Q: How can a small protein grip a surface that mixes greasy side chains, acidic groups and backbone in need of hydrogen bonds? The target is a bacterial nitroreductase family protein, and the binder is a 67-residue minibinder.

Target: MELMDYLTTRRSIRRYQDRPIPTEVMEELIRIATLAPTGSGEQPWGFLVLDDKEEIDALSETIKEWLKENLEQYPWLARYEKWYTNPKFHVFNRANTVLLIYGNTQSHWYVYDGTLAASQVMAAGAEQGIGCCWIGFAQDFCNTPSFKQDHGVLPGYELVAALSMGYAEEHPKPPERKPAVMFGENKAK

Starting binder: MRRWIIFYFRNRGGIVIIIFNDDNFLEEYLQYLRQLESSGSARSIRIAKEFEKQFKEQYKKYKKKKK

Structure prediction before any mutation:
């Protein structure tokens, strides 16, 4: 895939083939993610790959229950209640793979660096027909102390990105985009 | 030139990947794993024991290459 084709056609993919991403492919995608730009060269990222479908499906149910119980702490979730209360909704779009990118909070840049790493994974995965979707519903639960302890994530690491991943089964059309707002006109006026 | 080292920890539920360039981080992670072994949930304890075993194997290889 040519770079400009990717940049102009990339979409969040929410429908995946029932075909697991091999472990060695995920390891290579993560290696490529570590080549993303970093603030001050700190590379303040840590990665958790979930690749057991039964565990991913159970985690989806756990997250939906957790969100219903914690709505008052996260009022922006109220407008999404139809999603996480629907028993047919799957938080990770029934993916066989979830990538969780954590950032070391000792770095001032950890959110930016983790976000760039996520973008790098999306690009590298697209070369092999792997689609991704950034999952906002997983953000708060997968950042709880108990979840991190159960997966060996250091407490000084905070979740930056949760990506559902799989070989794409759909090719959605790009949405209409707003024109860019441009600042910085000369004062010659 | 600074070299980044990558440790991989596998269990049934997934893979944890750690990227570092100094030994202080490795010692901190080992201490954290031992802490989980003494005070975690049953799942946390099992995972911490498996990860410590893998850590010792990778750390031994890392120290040999640092020469």
């Amino acid at each position: 895939m040519e770079l400009m084709d990717y940049l102009t056609t990339r979409r969040s993919i929410r429908r995946y083939q029932d075909r697991p991403i091999p472990t060695e492919v995920m390891e290579e995608l993560i290696r490529i993610a570590t080549l993303a730009p970093t603030g001050s060269g700190e590379q303040p990222w840590g990665f958790l790959v979930l690749d057991d479908k039964e565990e991913i499906d159970a985690l989806s149910e756990t997250i939906k229950e957790w969100l219903k119980e914690n709505l008052e702490q996260y009022p922006w979730l109220a407008r999404y209640e139809k999603w996480y209360t629907n028993p047919k909704f799957h938080v990770f779009n029934r993916a066989n793979t979830v990538l969780l990118i954590y950032g070391n909070t000792q770095s001032h840049w950890y959110v930016y660096d983790g976000t760039l790493a996520a973008s790098q994974v999306m690009a590298a995965g697209a070369e092999q027909g792997i689609g991704c979707c950034w999952i906002g519903f997983a953000q708060d639960f997968c950042n709880t102390p108990s979840f991190k302890q159960d997966h060996g994530v250091l407490p000084g690491y905070e979740l930056v990105a949760a990506l559902s991943m799989g070989y794409a089964e759909e090719h959605p059309k790009p949405p209409e985009r707003k024109p860019a707002v441009m600042f910085g006109e000369n004062k010659a006026k | 030139m600074r070299r980044w080292i990558i440790f991989y920890f596998r269990n049934r539920g997934g893979i944890v990947i750690i990227i570092f360039n100094d030994d202080n981080f490795l010692e901190e992670y080992l201490q954290y794993l031992r802490q989980l072994e003494s005070s975690g949930s049953a799942r946390s304890i099992r995972i911490a024991k498996e990860f410590e075993k893998q850590f010792k194997e990778q750390y031994k290889k890392y120290k040999k290459k640092k020469k």

A: It has to cover nonpolar surface while compensating polar groups for the water they lose. The structures and outcomes here are all computed predictions, with no binding measurement behind them.

Q: The starting binder is our working design. What do Y8W and R10I do to it?

A: The pair scores below it. On the binder's first strand, Tyr8 rests against target Glu27, while Arg10 hydrogen-bonds to target Thr23 and forms a salt bridge with target Asp51. Isoleucine can make neither polar link, but the variant has no reliable placement, and either substitution could be responsible.

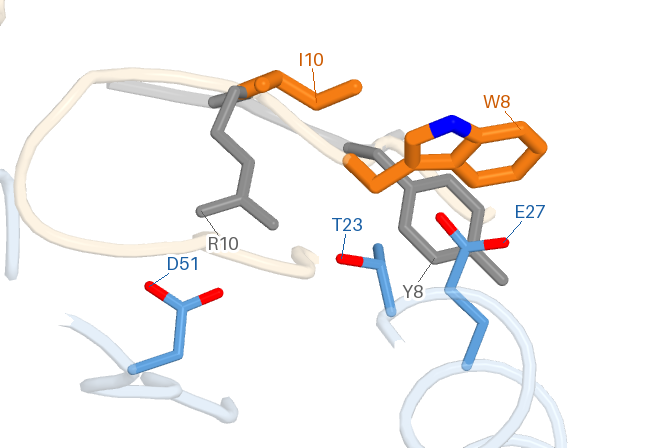
Y8W and R10I near target Thr23, Glu27 and Asp51, with old side chains gray, new ones orange and target residues blue. These views use one predicted model apiece and draw its polar contacts as dashes; a bond that most other predictions lack is treated as absent in the text.

Q: What about R10H, R12K, F25G and Y29F?

A: That variant is far inferior by the score. The binder's loop residue Arg12 pairs with target Asp52. In its first helix, Phe25 covers target Leu154 and Tyr157, and Tyr29 hydrogen-bonds to the backbone of target Gly152. Lysine keeps the charge at 12, but the charge at 10 largely goes, along with a ring and a hydroxyl. The new contacts are uncertain.

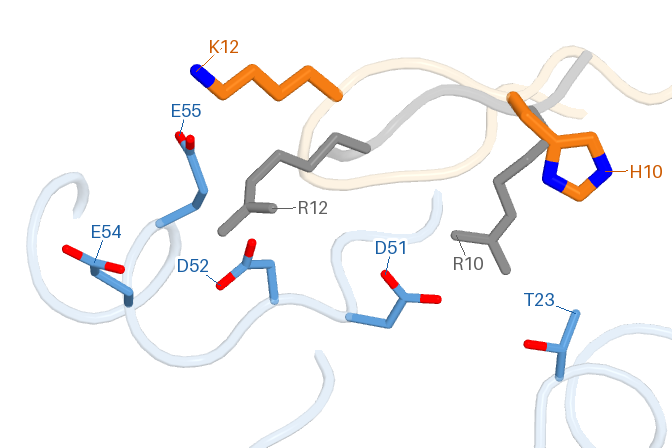
R12K and R10H near target Thr23, Asp51 and Asp52.

Q: And R10S, R12E, F25V and Y29S at the same positions?

A: These score far below the working design, with no dependable docking. Plausibly, glutamate repels target Asp52 and the smaller helix residues leave target Leu154 uncovered.

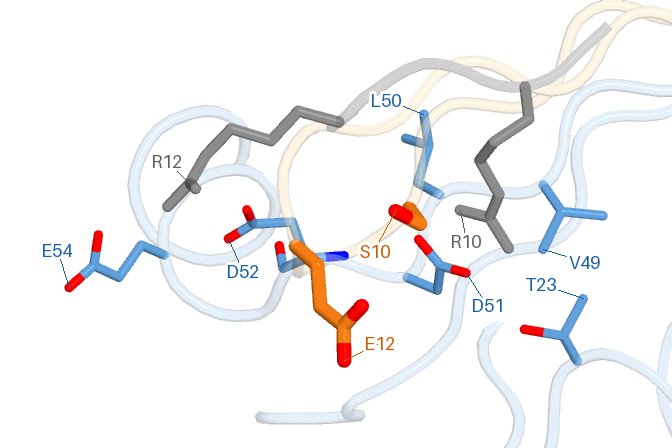
R12E and R10S, overlaid on the earlier pose, near target Thr23, Asp51 and Asp52.

Q: How do I15A and F51H fare?

A: They are inferior by the score. Ile15, on the binder's second strand, pairs backbone to backbone with target Val49, and Phe51, on its second helix, lies against target Gly152. Alanine retains the backbone groups, so lost nonpolar bulk at either position may matter, though the variant's position is unresolved.

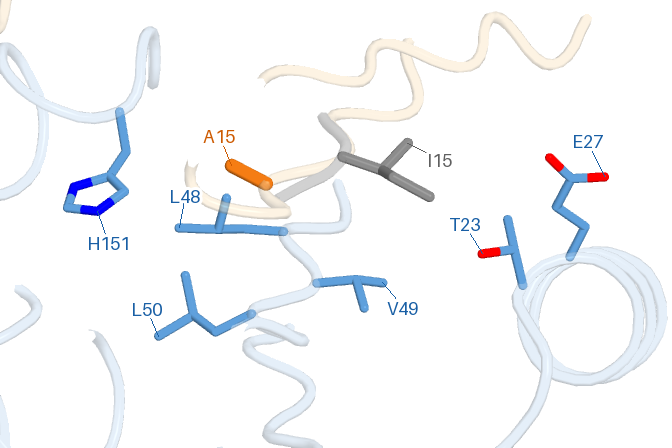
I15A near target Thr23, Glu27 and Val49.

Q: What happens with Y29L and R43N?

A: The design scores far below the working one and cannot be placed reliably. Leucine lacks the hydroxyl for target Gly152, and asparagine loses the reach and charge of binder Arg43, which leans from the second helix onto target Asp150. This round cannot separate the two effects.

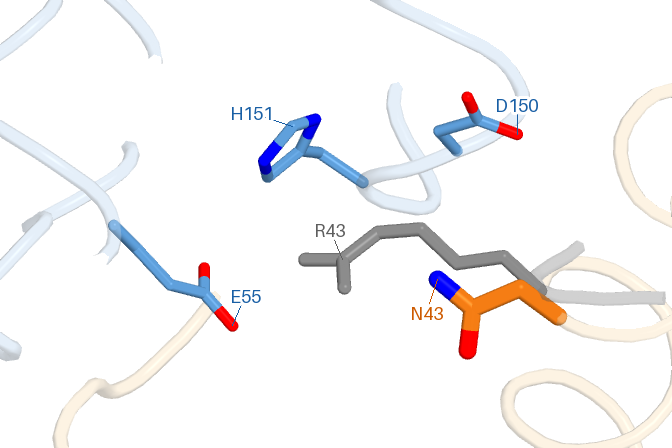
R43N, overlaid on the earlier pose, near target Glu55, Asp150 and His151.

Q: And Y8F alone?

A: It scores about level and is not kept. Phenylalanine meets target Glu27 as tyrosine does, suggesting that this hydroxyl is dispensable. Binder Tyr32 also gains contact with target Gly152, without evident benefit.

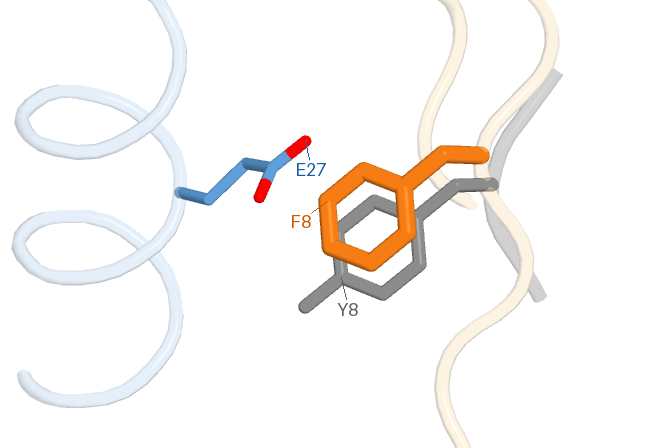
Y8F beside target Glu27.

Q: What does V16I do?

A: It scores below the working design. Val16, on the binder's second strand, only grazes target Phe47, Leu48, His151 and Gly152. Isoleucine adds a carbon while still branching next to the backbone. That shape may fit poorly, but there are no trustworthy new contacts to explain the result.

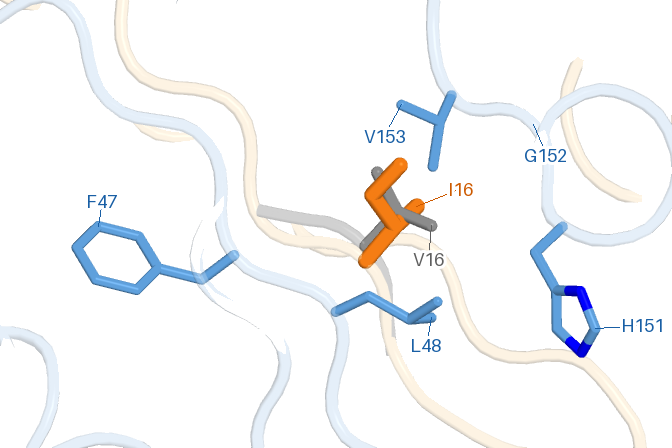
V16I among target Phe47, Leu48, His151 and Gly152.

Q: How about R12Y?

A: By the score it is inferior, and its placement is uncertain. A neutral tyrosine in this binder loop cannot replace the salt bridge to target Asp52.

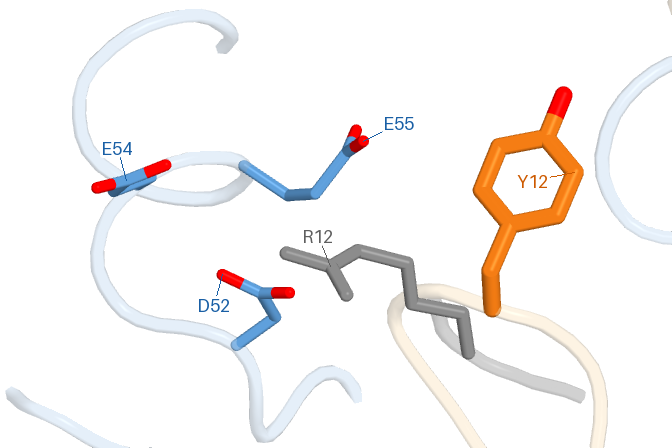
R12Y near target Asp52, Glu54 and Glu55.

Q: And R12L?

A: Leucine also scores below arginine, again without a settled arrangement. Since both aromatic and aliphatic replacements fall short, the positive charge facing target Asp52 probably matters.

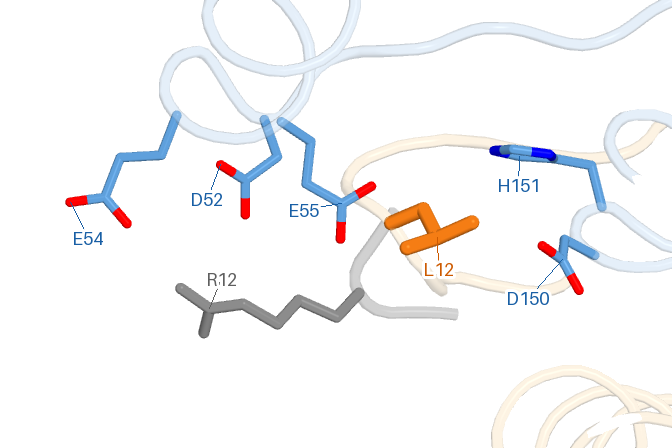
R12L, overlaid on the earlier pose, near target Asp52, Glu54 and Glu55.

Q: What comes of Y8R, G14L, Y32W and F51H?

A: Together they are far inferior by the score. Tyr32, in the binder's first helix, lies across target Val153, Leu154 and Pro155 and hydrogen-bonds to that valine's backbone. Tryptophan may disrupt this fit, and leucine may be crowded where binder Gly14 skims target Val49 to Asp51. With the rings at 8 and 51 also replaced and no credible pose, the cause stays open.

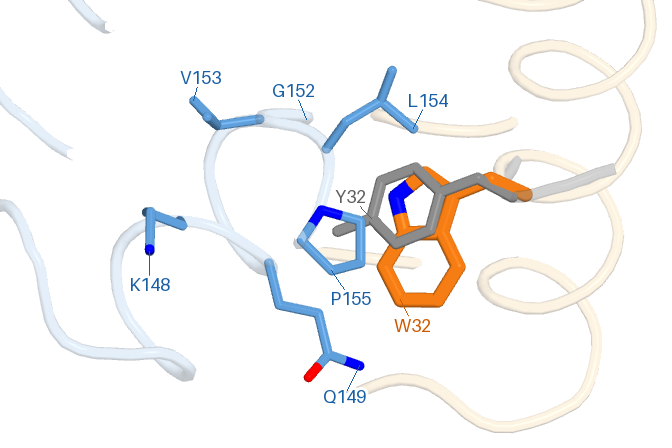
Y32W near target Val153, Leu154 and Pro155.

Q: What about R10E by itself?

A: It scores far below the working design. The complex is poorly defined, but a carboxylate now replaces the partner of target Thr23 and Asp51, likely turning attraction to the aspartate into repulsion.

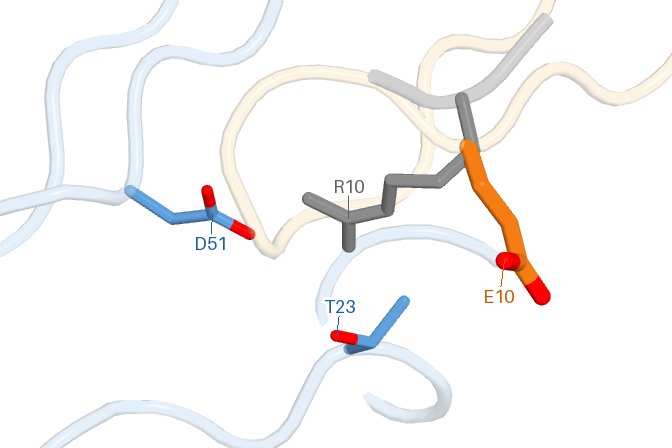
R10E, overlaid on the earlier pose, near target Thr23 and Asp51.

Q: And Y29S by itself?

A: This substitution is far inferior by the score and leaves the docking uncertain. Serine has a hydroxyl, but is probably too short to reach the backbone of target Gly152, and it has no ring to cover target Leu154.

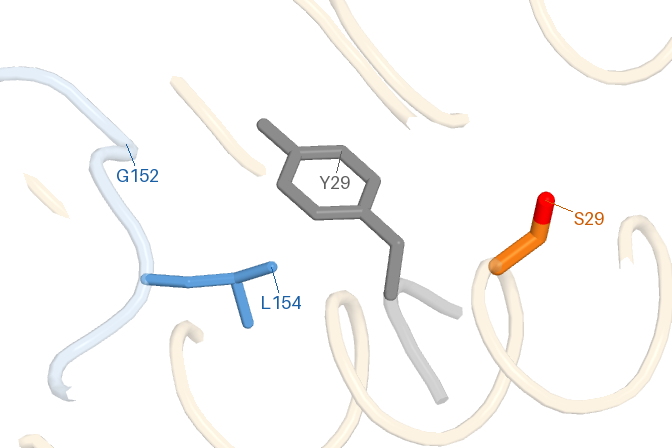
Y29S, overlaid on the earlier pose, near target Gly152 and Leu154.

Q: How does the round with I17V and A48G go?

A: It scores above the working design, and both substitutions carry forward. On the binder's second strand, Val17 keeps isoleucine's contact with target Ile30 and backbone bond to target Phe47, and now also nestles against that phenylalanine, which binder Ile19 releases. Binder Gly14 gains a backbone hydrogen bond to target Asp51, and binder Tyr32 reaches target Gly152. Position 48, in the binder's second helix, has no consistent target contact before or after, but neither substitution can take sole credit.

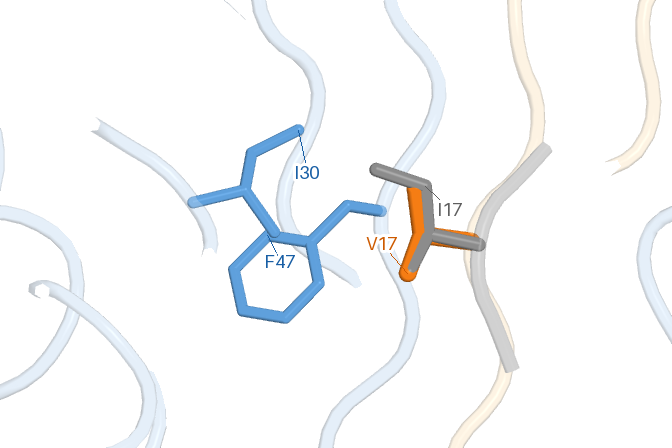
I17V beside target Ile30 and Phe47.

Q: From there, what do Y8K, V17A, F25W and F51R give?

A: A variant that scores far below the new working design, with no clear placement. Alanine may lose touch with target Ile30 and Phe47, tryptophan may crowd target Leu154 and Tyr157, and two contacting rings become flexible cations. Any of these could contribute.

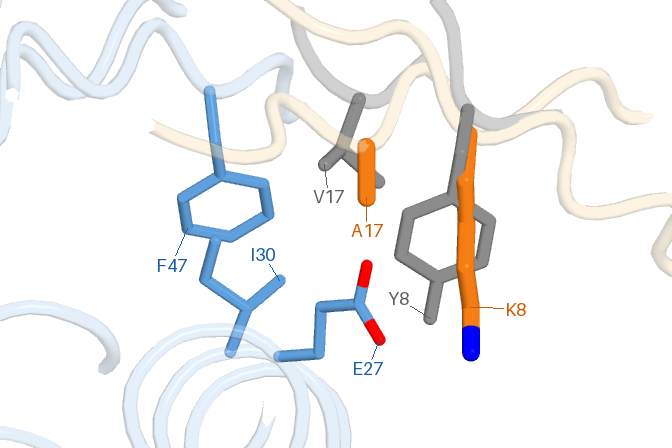
V17A and Y8K, overlaid on the earlier pose, near target Glu27, Ile30 and Phe47.

Q: And V16L?

A: It is far superior by the score and joins the working design. Where valine only brushes the surface, leucine settles against target Leu48 and Gly152. Binder Ile19 regains target Phe47, while binder Gly14 loses its bond to target Asp51. Leucine is the same size as isoleucine but branches farther out, so shape seems to be what counts, although V16I was made in a slightly different background.

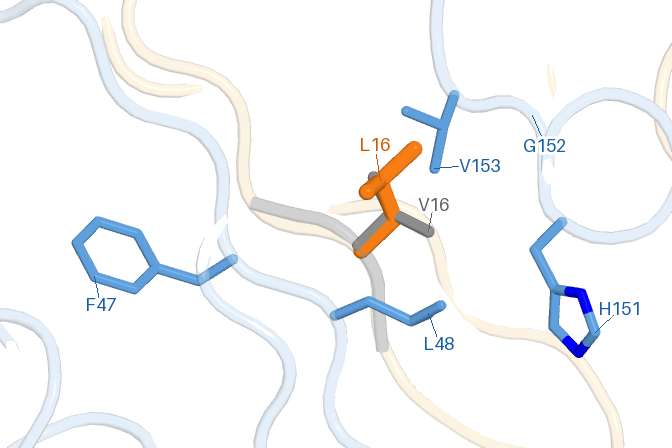
V16L among target Phe47, Leu48, His151 and Gly152.

Q: What about W4P, G14A, I15L and I47V?

A: The set scores above the working design and is kept. In a binder loop, Trp4 touches target Glu42 and Gln43, whereas Pro4 keeps only the glutamine. Binder Leu15 preserves the backbone bond to target Val49, while its side-chain contact moves from target Thr23 to Glu27. Binder positions 14 and 47 still touch only lightly.

Elsewhere, binder Arg10 gains a hydrogen bond to target Thr23, and binder Ile19 gains contact with target Thr34 and a backbone bond to target Trp45. Binder Val17 loses its side-chain contact with target Phe47, and binder Arg43 its hydrogen bonds to target Asp150 and His151. Longer strand pairing may outweigh these losses, but no single substitution is isolated.

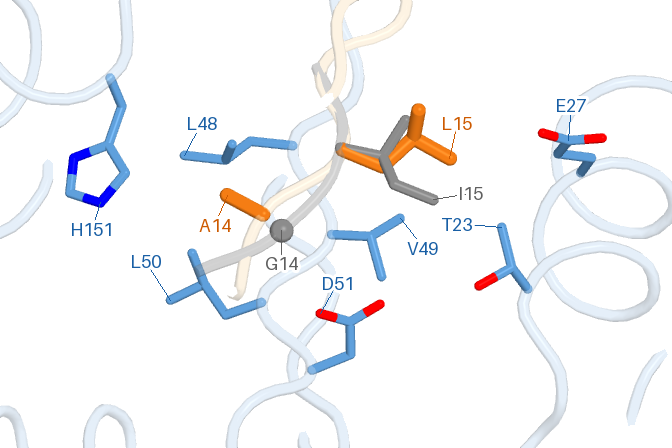
I15L and G14A near target Thr23, Glu27, Val49 and Asp51.

Q: Which design is best overall?

A: The one carrying W4P, G14A, I15L, V16L, I17V, I47V and A48G. It scores far above the start, and its interface is predicted with confidence.

Final binder: MRRPIIFYFRNRGALLVIIFNDDNFLEEYLQYLRQLESSGSARSIRVGKEFEKQFKEQYKKYKKKKK

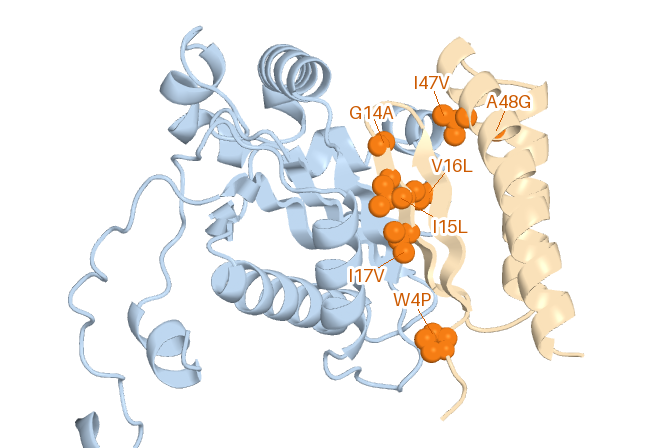
The final complex, with the target pale blue, the binder pale orange and side chains that differ from the start as orange spheres.

Q: So what does this target want from a binder?

A: The predictions favor backbone pairing, with binder Gly13, Leu15, Val17 and Ile19 bonded to target Asp51, Val49, Phe47 and Trp45, respectively. Aliphatic side chains suit this strand, most clearly leucine at 16, which reaches target Leu48 and Gly152.

They also favor aromatic cover for the target's Gly152 to Tyr157 stretch, from binder Phe25, Tyr29, Tyr32 and Phe51, with the tyrosines hydrogen-bonding to target backbone. Of those, only Tyr29 is tested alone. Arginines at binder positions 10 and 12 complement target Asp51 and Asp52, while position 8 accepts tyrosine or phenylalanine.

By these predictions, avoid reversing the binder's charge at 10, removing it at 12, shrinking Tyr29, or treating isoleucine and leucine as interchangeable at 16.